# Varying a nanobody against a UBC core domain, one mutation at a time

The target is a UBC core domain-containing protein from Eubacteriales, or possibly one domain of it.

Target sequence: MARKFLKPRALTLTQQEMNLKKTYGELIKSCLISKGELKCIMHLQPSLESQIYTIKITYKYTDKFPKVWLLFPNLEKVKGKYPHHKYEFDSMGHPRLCVYFPGYREWNPTMDIALSFVPWIITWLNTYEYWIITGKWSYDESPRAISRKDL

Starting nanobody (VHH, 123 residues): AVQLQASGGGFVQPGGSLRLSCAASGFIFSIFAMGWFRQAPGKEREFVSAILLITGITYYADSVKGRFTISRDNSKNTVYLQMNSLRAEDTATYYCAAQTGADLTTPGSYDYWGQGTQVTVSS

Predicted starting complex, target first:
């Protein structure tokens, strides 16, 4: 039987939902698709010494990338400042996290949220906890990482 | 930086067993998954197994399912590969690898690599 080279196809919202539930099981508080939008609330403990975080992931099929908000706990400040690796706060005061660094880790719809985006959230949370202690937002460079001087 | 140290390779007869270890050190809290790849002389590096460090979910290449078991000890930042029912075709250098969130089976998706440990299965 001849082998085929298949063009990568976007995962459906249903595939993303199923993959999240399969990968994270009981860590998922809710994971629903409504009106063309996936909404997934998860409890994450990034390391053994971490507190438990509640995060919300949203993704519409028409979006280029998913979004994540920190629902609990509130962000801490260091020297009177929030971490700069966040975007806006929503109307309920939940910050949208910048778990993605352009040119380094780019998401596209052929990627599995459970095996890419969620790991980036976990890394963000670990980095945040390190930043609280040290004041440094530490990116461990991967072989594929861009230069940190461009930040 | 993250350093990975693989160990536990050796010579074994067909049907035998070996246990590989991979200890991670350095700035390890960004690591999402760890896994094993293998490369025989003249061949491409191929996926063997991976484990998600937070959930403990495991993945295996079809060629090793039922014979190999990956496990973790997060308190020691170490993963293990128990290799049972070894065959001549399992002969290769085994590399431990770690990644921060990407496809689990592609070598290019792994950010950190150990030096490798030789496994030789021969009668």
């Amino acid at each position: 039987m001849a082998r085929k080279f298949l063009k990568p196809r976007a995962l459906t919202l249903t595939q993303q939902e199923m993959n999240l539930k399969k990968t994270y099981g009981e860590l998922i508080k809710s994971c629903l698709i409504s009106k063309g939008e996936l909404k997934c609330i998860m409890h994450l403990q990034p390391s053994l010494e971490s507190q438990i975080y509640t995060i919300k992931i949203t993704y519409k099929y028409t979006d280029k990338f998913p979004k994540v908000w920190l629902l609990f706990p509130n962000l801490e400040k260091v020297k009177g400042k929030y971490p700069h690796h966040k975007y806006e706060f929503d109307s309920m005061g939940h910050p949208r996290l910048c778990v993605y660094f352009p040119g380094y880790r780019e998401w596209n719809p052929t990627m599995d949220i459970a095996l890419s985006f969620v790991p980036w959230i976990i890394t963000w949370l670990n980095t945040y906890e390190y930043w609280i202690i040290t004041g440094k937002w530490s990116y461990d460079e991967s072989p594929r990482a861009i230069s940190r001087k461009d930040l | 930086a993250v350093q990975l140290q693989a160990s536990g390779g050796g010579f074994v007869q067909p049907g035998g067993s070996l246990r590989l270890s991979c200890a991670a050190s350095g700035f390890i809290f960004s690591i999402f998954a760890m896994g094993w790849f293998r490369q025989a002389p003249g061949k491409e590096r191929e996926f063997v197994s991976a484990i998600l460090l937070i959930t403990g979910i495991t993945y295996y290449a079809d060629s090793v399912k039922g014979r190999f078991t990956i496990s973790r000890d997060n308190s020691k930042n170490t993963v293990y590969l128990q290799m049972n029912s070894l065959r001549a075709e399992d002969t290769a250098t085994y590399y431990c690898a770690a990644q921060t969130g990407a496809d689990l089976t592609t070598p290019g998706s792994y950010d950190y690599w150990g030096q490798g440990t030789q496994v030789t299965v021969s009668s």

The site is mostly helical, bringing together target residues around Thr23 and Tyr24 with a longer stretch from Leu115 to Tyr130. All three of the nanobody's binding loops, CDR1, CDR2 and CDR3, touch it. Numbering runs sequentially along each chain and follows no antibody scheme.

All structures and binding outcomes here are computational estimates, and none has been measured. Each design adds one mutation to the incumbent, the best design so far, and is compared with it.

## Design 1: D111S

Asp111, in the binder's CDR3, forms a salt bridge with target Arg144. With D111S installed, the nanobody is predicted to be an inferior binder, so the starting design stays.

No reliable bound arrangement emerges. Serine cannot supply the negative charge, which may explain the loss.

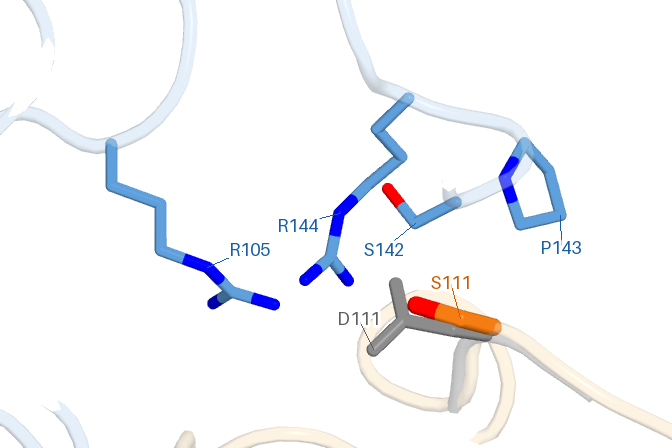
D111S laid onto the earlier pose, with the old side chain gray, the new one orange, and target residues, including Arg105 and Arg144, blue. Throughout, dashed lines are the polar contacts of just the one model drawn; the discussion ignores those that don't recur across predictions.

## Design 2: L52V

Leu52 in CDR2 only grazes target Thr23 and Leu115. The L52V variant gains predicted affinity and becomes the incumbent.

Val52 makes no consistent target contact, but binder Phe32 now also rests against target Tyr24. The shorter side chain may help indirectly, by giving nearby residues room to settle.

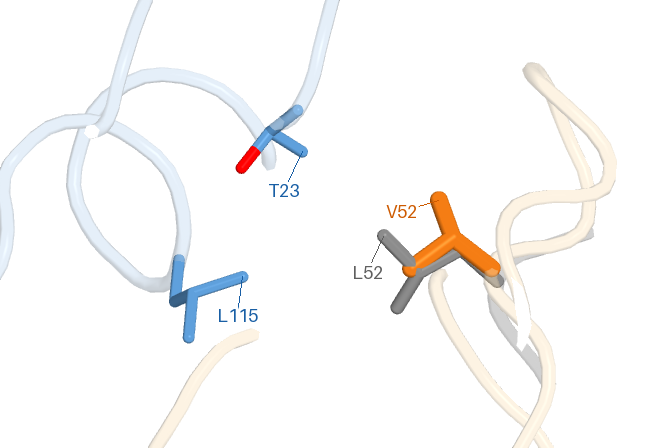
L52V beside target Thr23 and Leu115.

## Design 3: I57K

Ile57 in CDR2 brushes target Lys22 and Thr23. I57K is expected to make the binder neither tighter nor looser, and the incumbent keeps isoleucine.

Lysine touches the same pair just as lightly, while binder Ser30 loses its packing against target Thr123. In this pose, position 57 may be too loosely engaged to matter much.

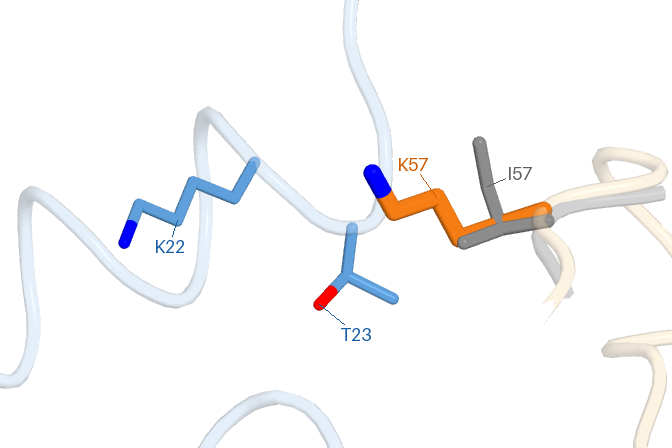
I57K near target Lys22 and Thr23.

## Design 4: A102G

Ala102 in CDR3 shares a backbone-to-backbone hydrogen bond with target Leu115. The A102G variant's computed affinity is higher than the incumbent's, so the mutation joins L52V.

The hydrogen bond survives and the pose shifts, bringing binder Phe27 against target Glu141 and binder Phe29 against target Ser142. Removing the methyl group plausibly lets the loop fit more comfortably around a bond that needs no side chain.

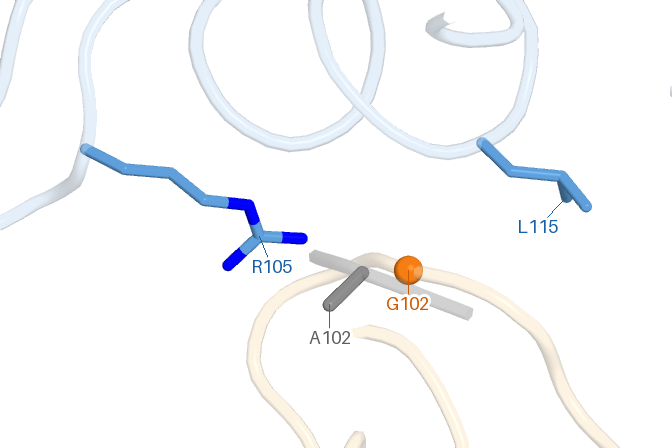
A102G with target Arg105 and Leu115.

## Design 5: G102T

The binder's Gly102 now holds that backbone bond to target Leu115. If G102T is made, binding is predicted to be far poorer, and glycine stays.

The variant cannot be placed on the target with confidence. Threonine branches right beside the backbone, so it probably crowds a spot where the two chains must come close.

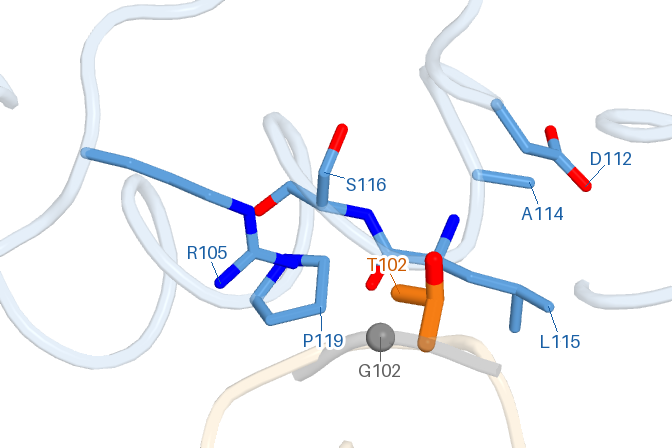
G102T laid onto the earlier pose, near target Ala114, Leu115 and Ser116.

## Design 6: G102Y

This mutation puts an aromatic ring on Gly102, the binder's backbone partner for target Leu115. With G102Y installed, the modelled binder is far inferior, and the incumbent stands.

Tyr102 keeps the hydrogen bond and packs against target Met111. However, the pose shifts, separating binder Phe29 from target Ser142 and binder framework residue Asn74 from target Leu48. Making room for the ring seems to cost more than its contact returns.

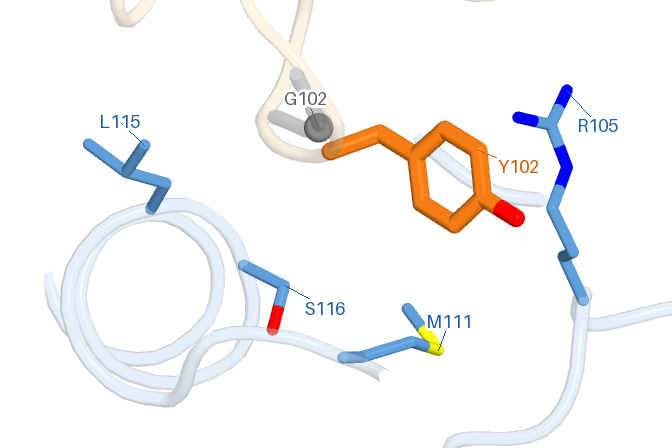
G102Y with target Met111, Leu115 and Ser116.

## Design 7: F27L

Phe27 in CDR1 lies against target Tyr139, Asp140 and Glu141. The F27L variant roughly keeps its predicted affinity and is not carried forward.

Leu27 finds no lasting partner, and binder Phe29 loses its contact with target Ser142. That suggests the packing along this stretch contributes little.

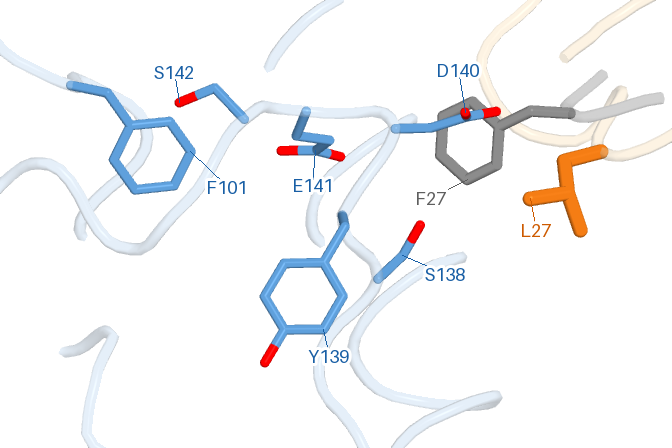
F27L beside target Tyr139, Asp140, Glu141 and Ser142.

## Design 8: I57K on the Gly102 background

In the incumbent, binder Ile57 packs against target Thr23. Here the I57K variant's modelled affinity is higher, and the mutation is kept alongside L52V and A102G.

Lys57 packs against target Lys22. Both are positive, so charge pairing between them cannot explain the gain, though their long hydrocarbon stems can touch. The same mutation was neutral before A102G, whose shift in pose may have changed what position 57 can reach.

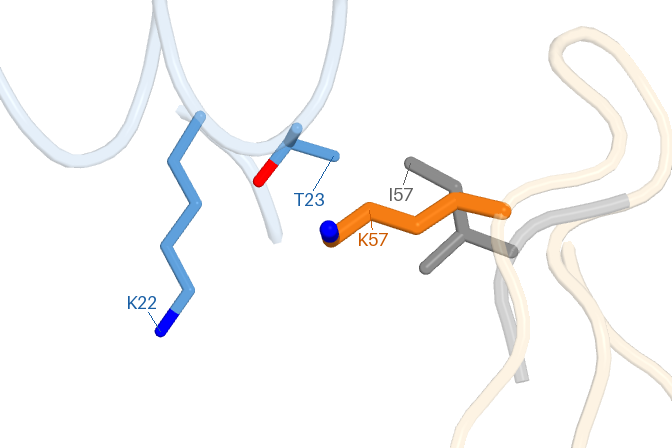
I57K with target Lys22 and Thr23.

## Design 9: T55Q

Thr55 in CDR2 rests on target Tyr24. T55Q is predicted to make the binder looser, so threonine stays.

Gln55 touches both Tyr24 and Leu27 of the target, and binder Ile54 gains contacts with target Tyr24 and Leu44. These added contacts do not explain the decline. One possibility is the cost of holding a longer, more flexible polar side chain in place.

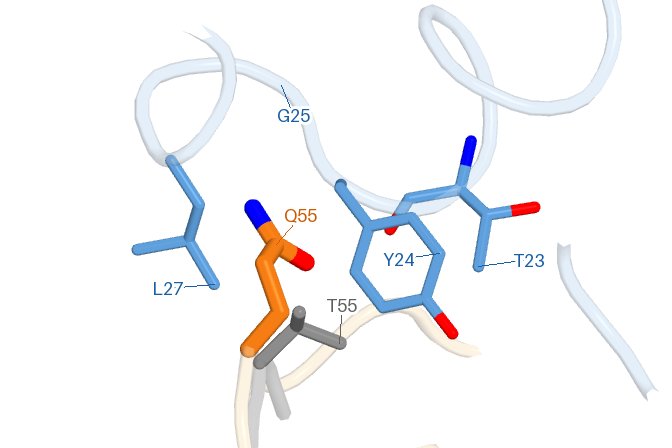
T55Q near target Tyr24 and Leu27.

## Design 10: S30D

Ser30 in CDR1 sits against target Thr123. If S30D is made, binding is expected to be much poorer, and the mutation is dropped.

The pose shifts, leaving Asp30 only skimming Thr123. A larger, charged group is costly to strip of water, and it may fit badly where serine tucks against the helix.

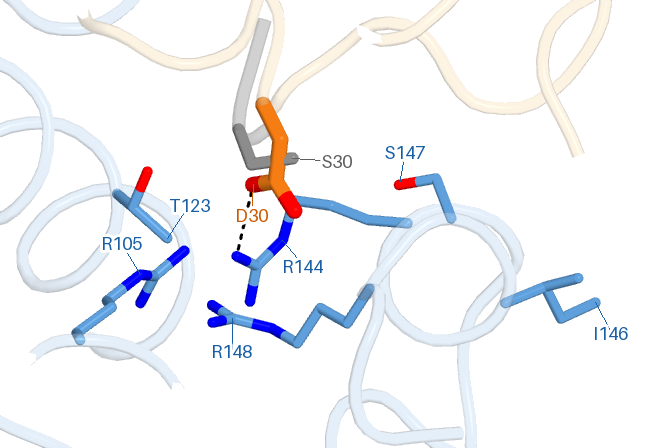
S30D with target Thr123, Arg105, Arg144 and Arg148.

## Design 11: F27R

In the current incumbent, binder Phe27 packs against target Ser138. With F27R installed, the nanobody is computed to be an inferior binder, so phenylalanine remains.

Arg27 forms a hydrogen bond to Ser138 and a salt bridge with target Glu141. As the pose shifts, binder Asp111 pairs with target Arg144 and binder Tyr112 meets target Pro143. Meanwhile, binder Ser30 and Asn74 lose target Thr123 and Leu48, respectively. The new polar contacts may draw the nanobody away from a better seat.

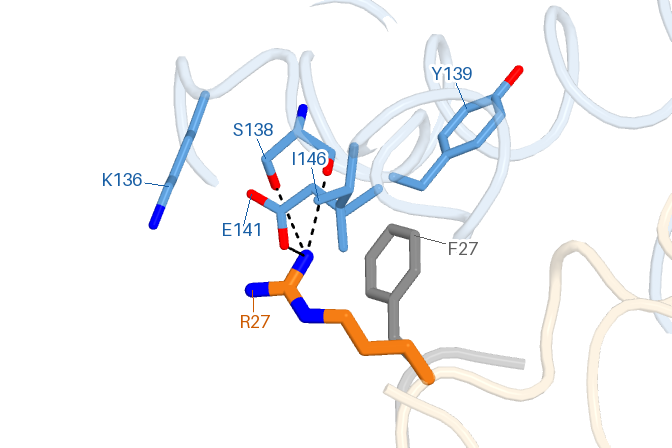
F27R beside target Ser138, Tyr139 and Glu141.

## Design 12: Y110E

Tyr110 in CDR3 has no persistent contact with the target. The Y110E variant loses a great deal of predicted affinity and is set aside.

Glu110 packs against target Arg105 and forms a salt bridge with it, but in a different binding pose. The tyrosine may support the shape of CDR3, a role glutamate would fill poorly.

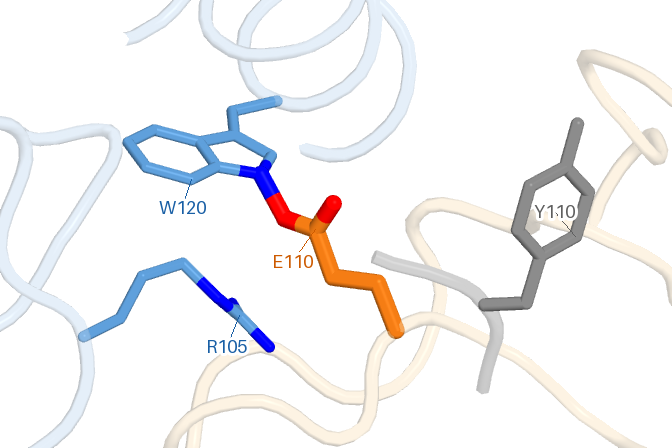
Y110E with target Arg105 and Trp120, the old binder laid onto the new pose.

## Design 13: F32L

Phe32 in CDR1 nestles among target Tyr24, Leu115, Pro119 and Ile122. F32L is predicted to make the binder far looser, and the incumbent is unchanged.

No trustworthy pose is found. Leucine is also hydrophobic, but it probably cannot span this patch as the broad, flat ring does.

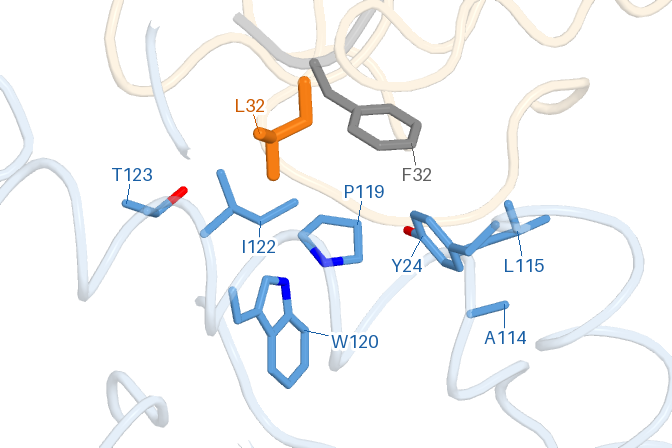
F32L among target Tyr24, Leu115, Pro119 and Ile122.

## Design 14: Y110L

Binder Tyr110, which lacks a regular target partner, now becomes leucine. The Y110L variant's computed affinity is much lower than the incumbent's, so tyrosine stays.

Its placement on the target is uncertain, and direct contacts offer no explanation. Since both a charged and a hydrophobic replacement fare badly, the tyrosine may be needed within the nanobody itself.

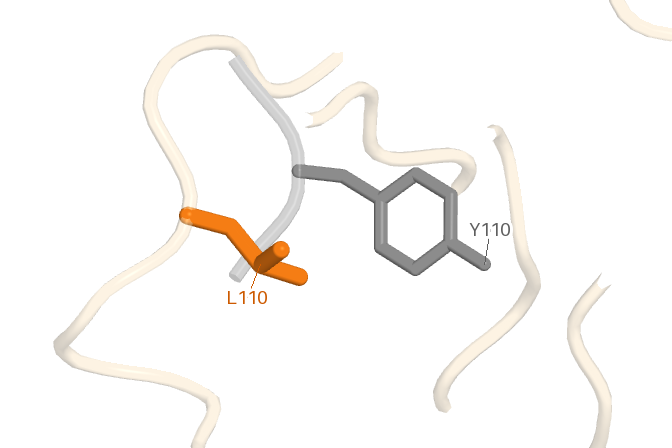
Y110L, with no target residue close enough to be drawn.

## Design 15: G102F

Phenylalanine replaces binder Gly102 at the backbone bond to target Leu115. If G102F is made, modelled binding is far poorer, and glycine is retained.

No convincing complex forms. As with threonine and tyrosine, bulk at this close approach is the likely problem.

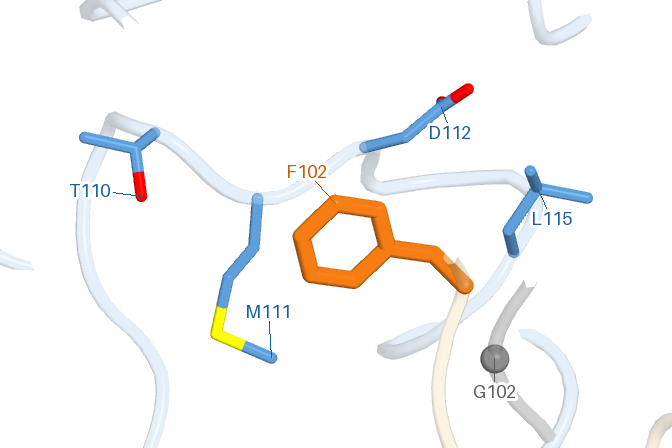
G102F laid onto the earlier pose, near target Met111, Asp112 and Leu115.

## What the predictions favor

The best is Design 8, which combines L52V, I57K and A102G. It is predicted to bind far better than the starting nanobody, and its interface is modelled with moderate confidence.

Its sequence: AVQLQASGGGFVQPGGSLRLSCAASGFIFSIFAMGWFRQAPGKEREFVSAIVLITGKTYYADSVKGRFTISRDNSKNTVYLQMNSLRAEDTATYYCAAQTGGDLTTPGSYDYWGQGTQVTVSS

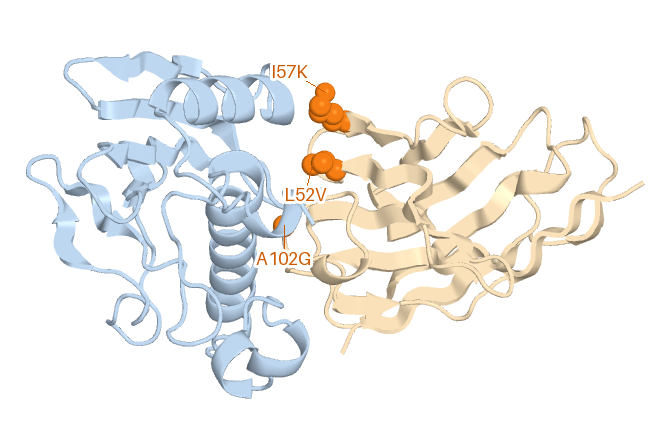
The whole final complex, with the target pale blue, the binder pale orange, and the side chains that differ from the start as orange spheres.

Against this target, the predictions favor an aromatic ring at binder position 32, spanning target Tyr24, Leu115, Pro119 and Ile122. They also favor glycine at 102, whose backbone bonds to target Leu115, and a small, neutral serine at 30 against target Thr123. Binder Phe29 on target Asn126 and Tyr130, Ile54 on target Ile122, and Asn74 on target Leu48 extend the interface, though none was varied.

In CDR2, the preferences are valine at 52, compact threonine at 55 and, with Gly102 present, lysine at 57. Tyr110 and Asp111 in CDR3 look worth keeping even without steady target contacts in the final model. Position 27 tolerates leucine as well as phenylalanine.

The predictions argue against bulk at 102, aspartate at 30, arginine at 27, and removing the ring at 32 or 110. They also caution against chasing contacts, since several variants gain packing or a salt bridge and still lose predicted affinity.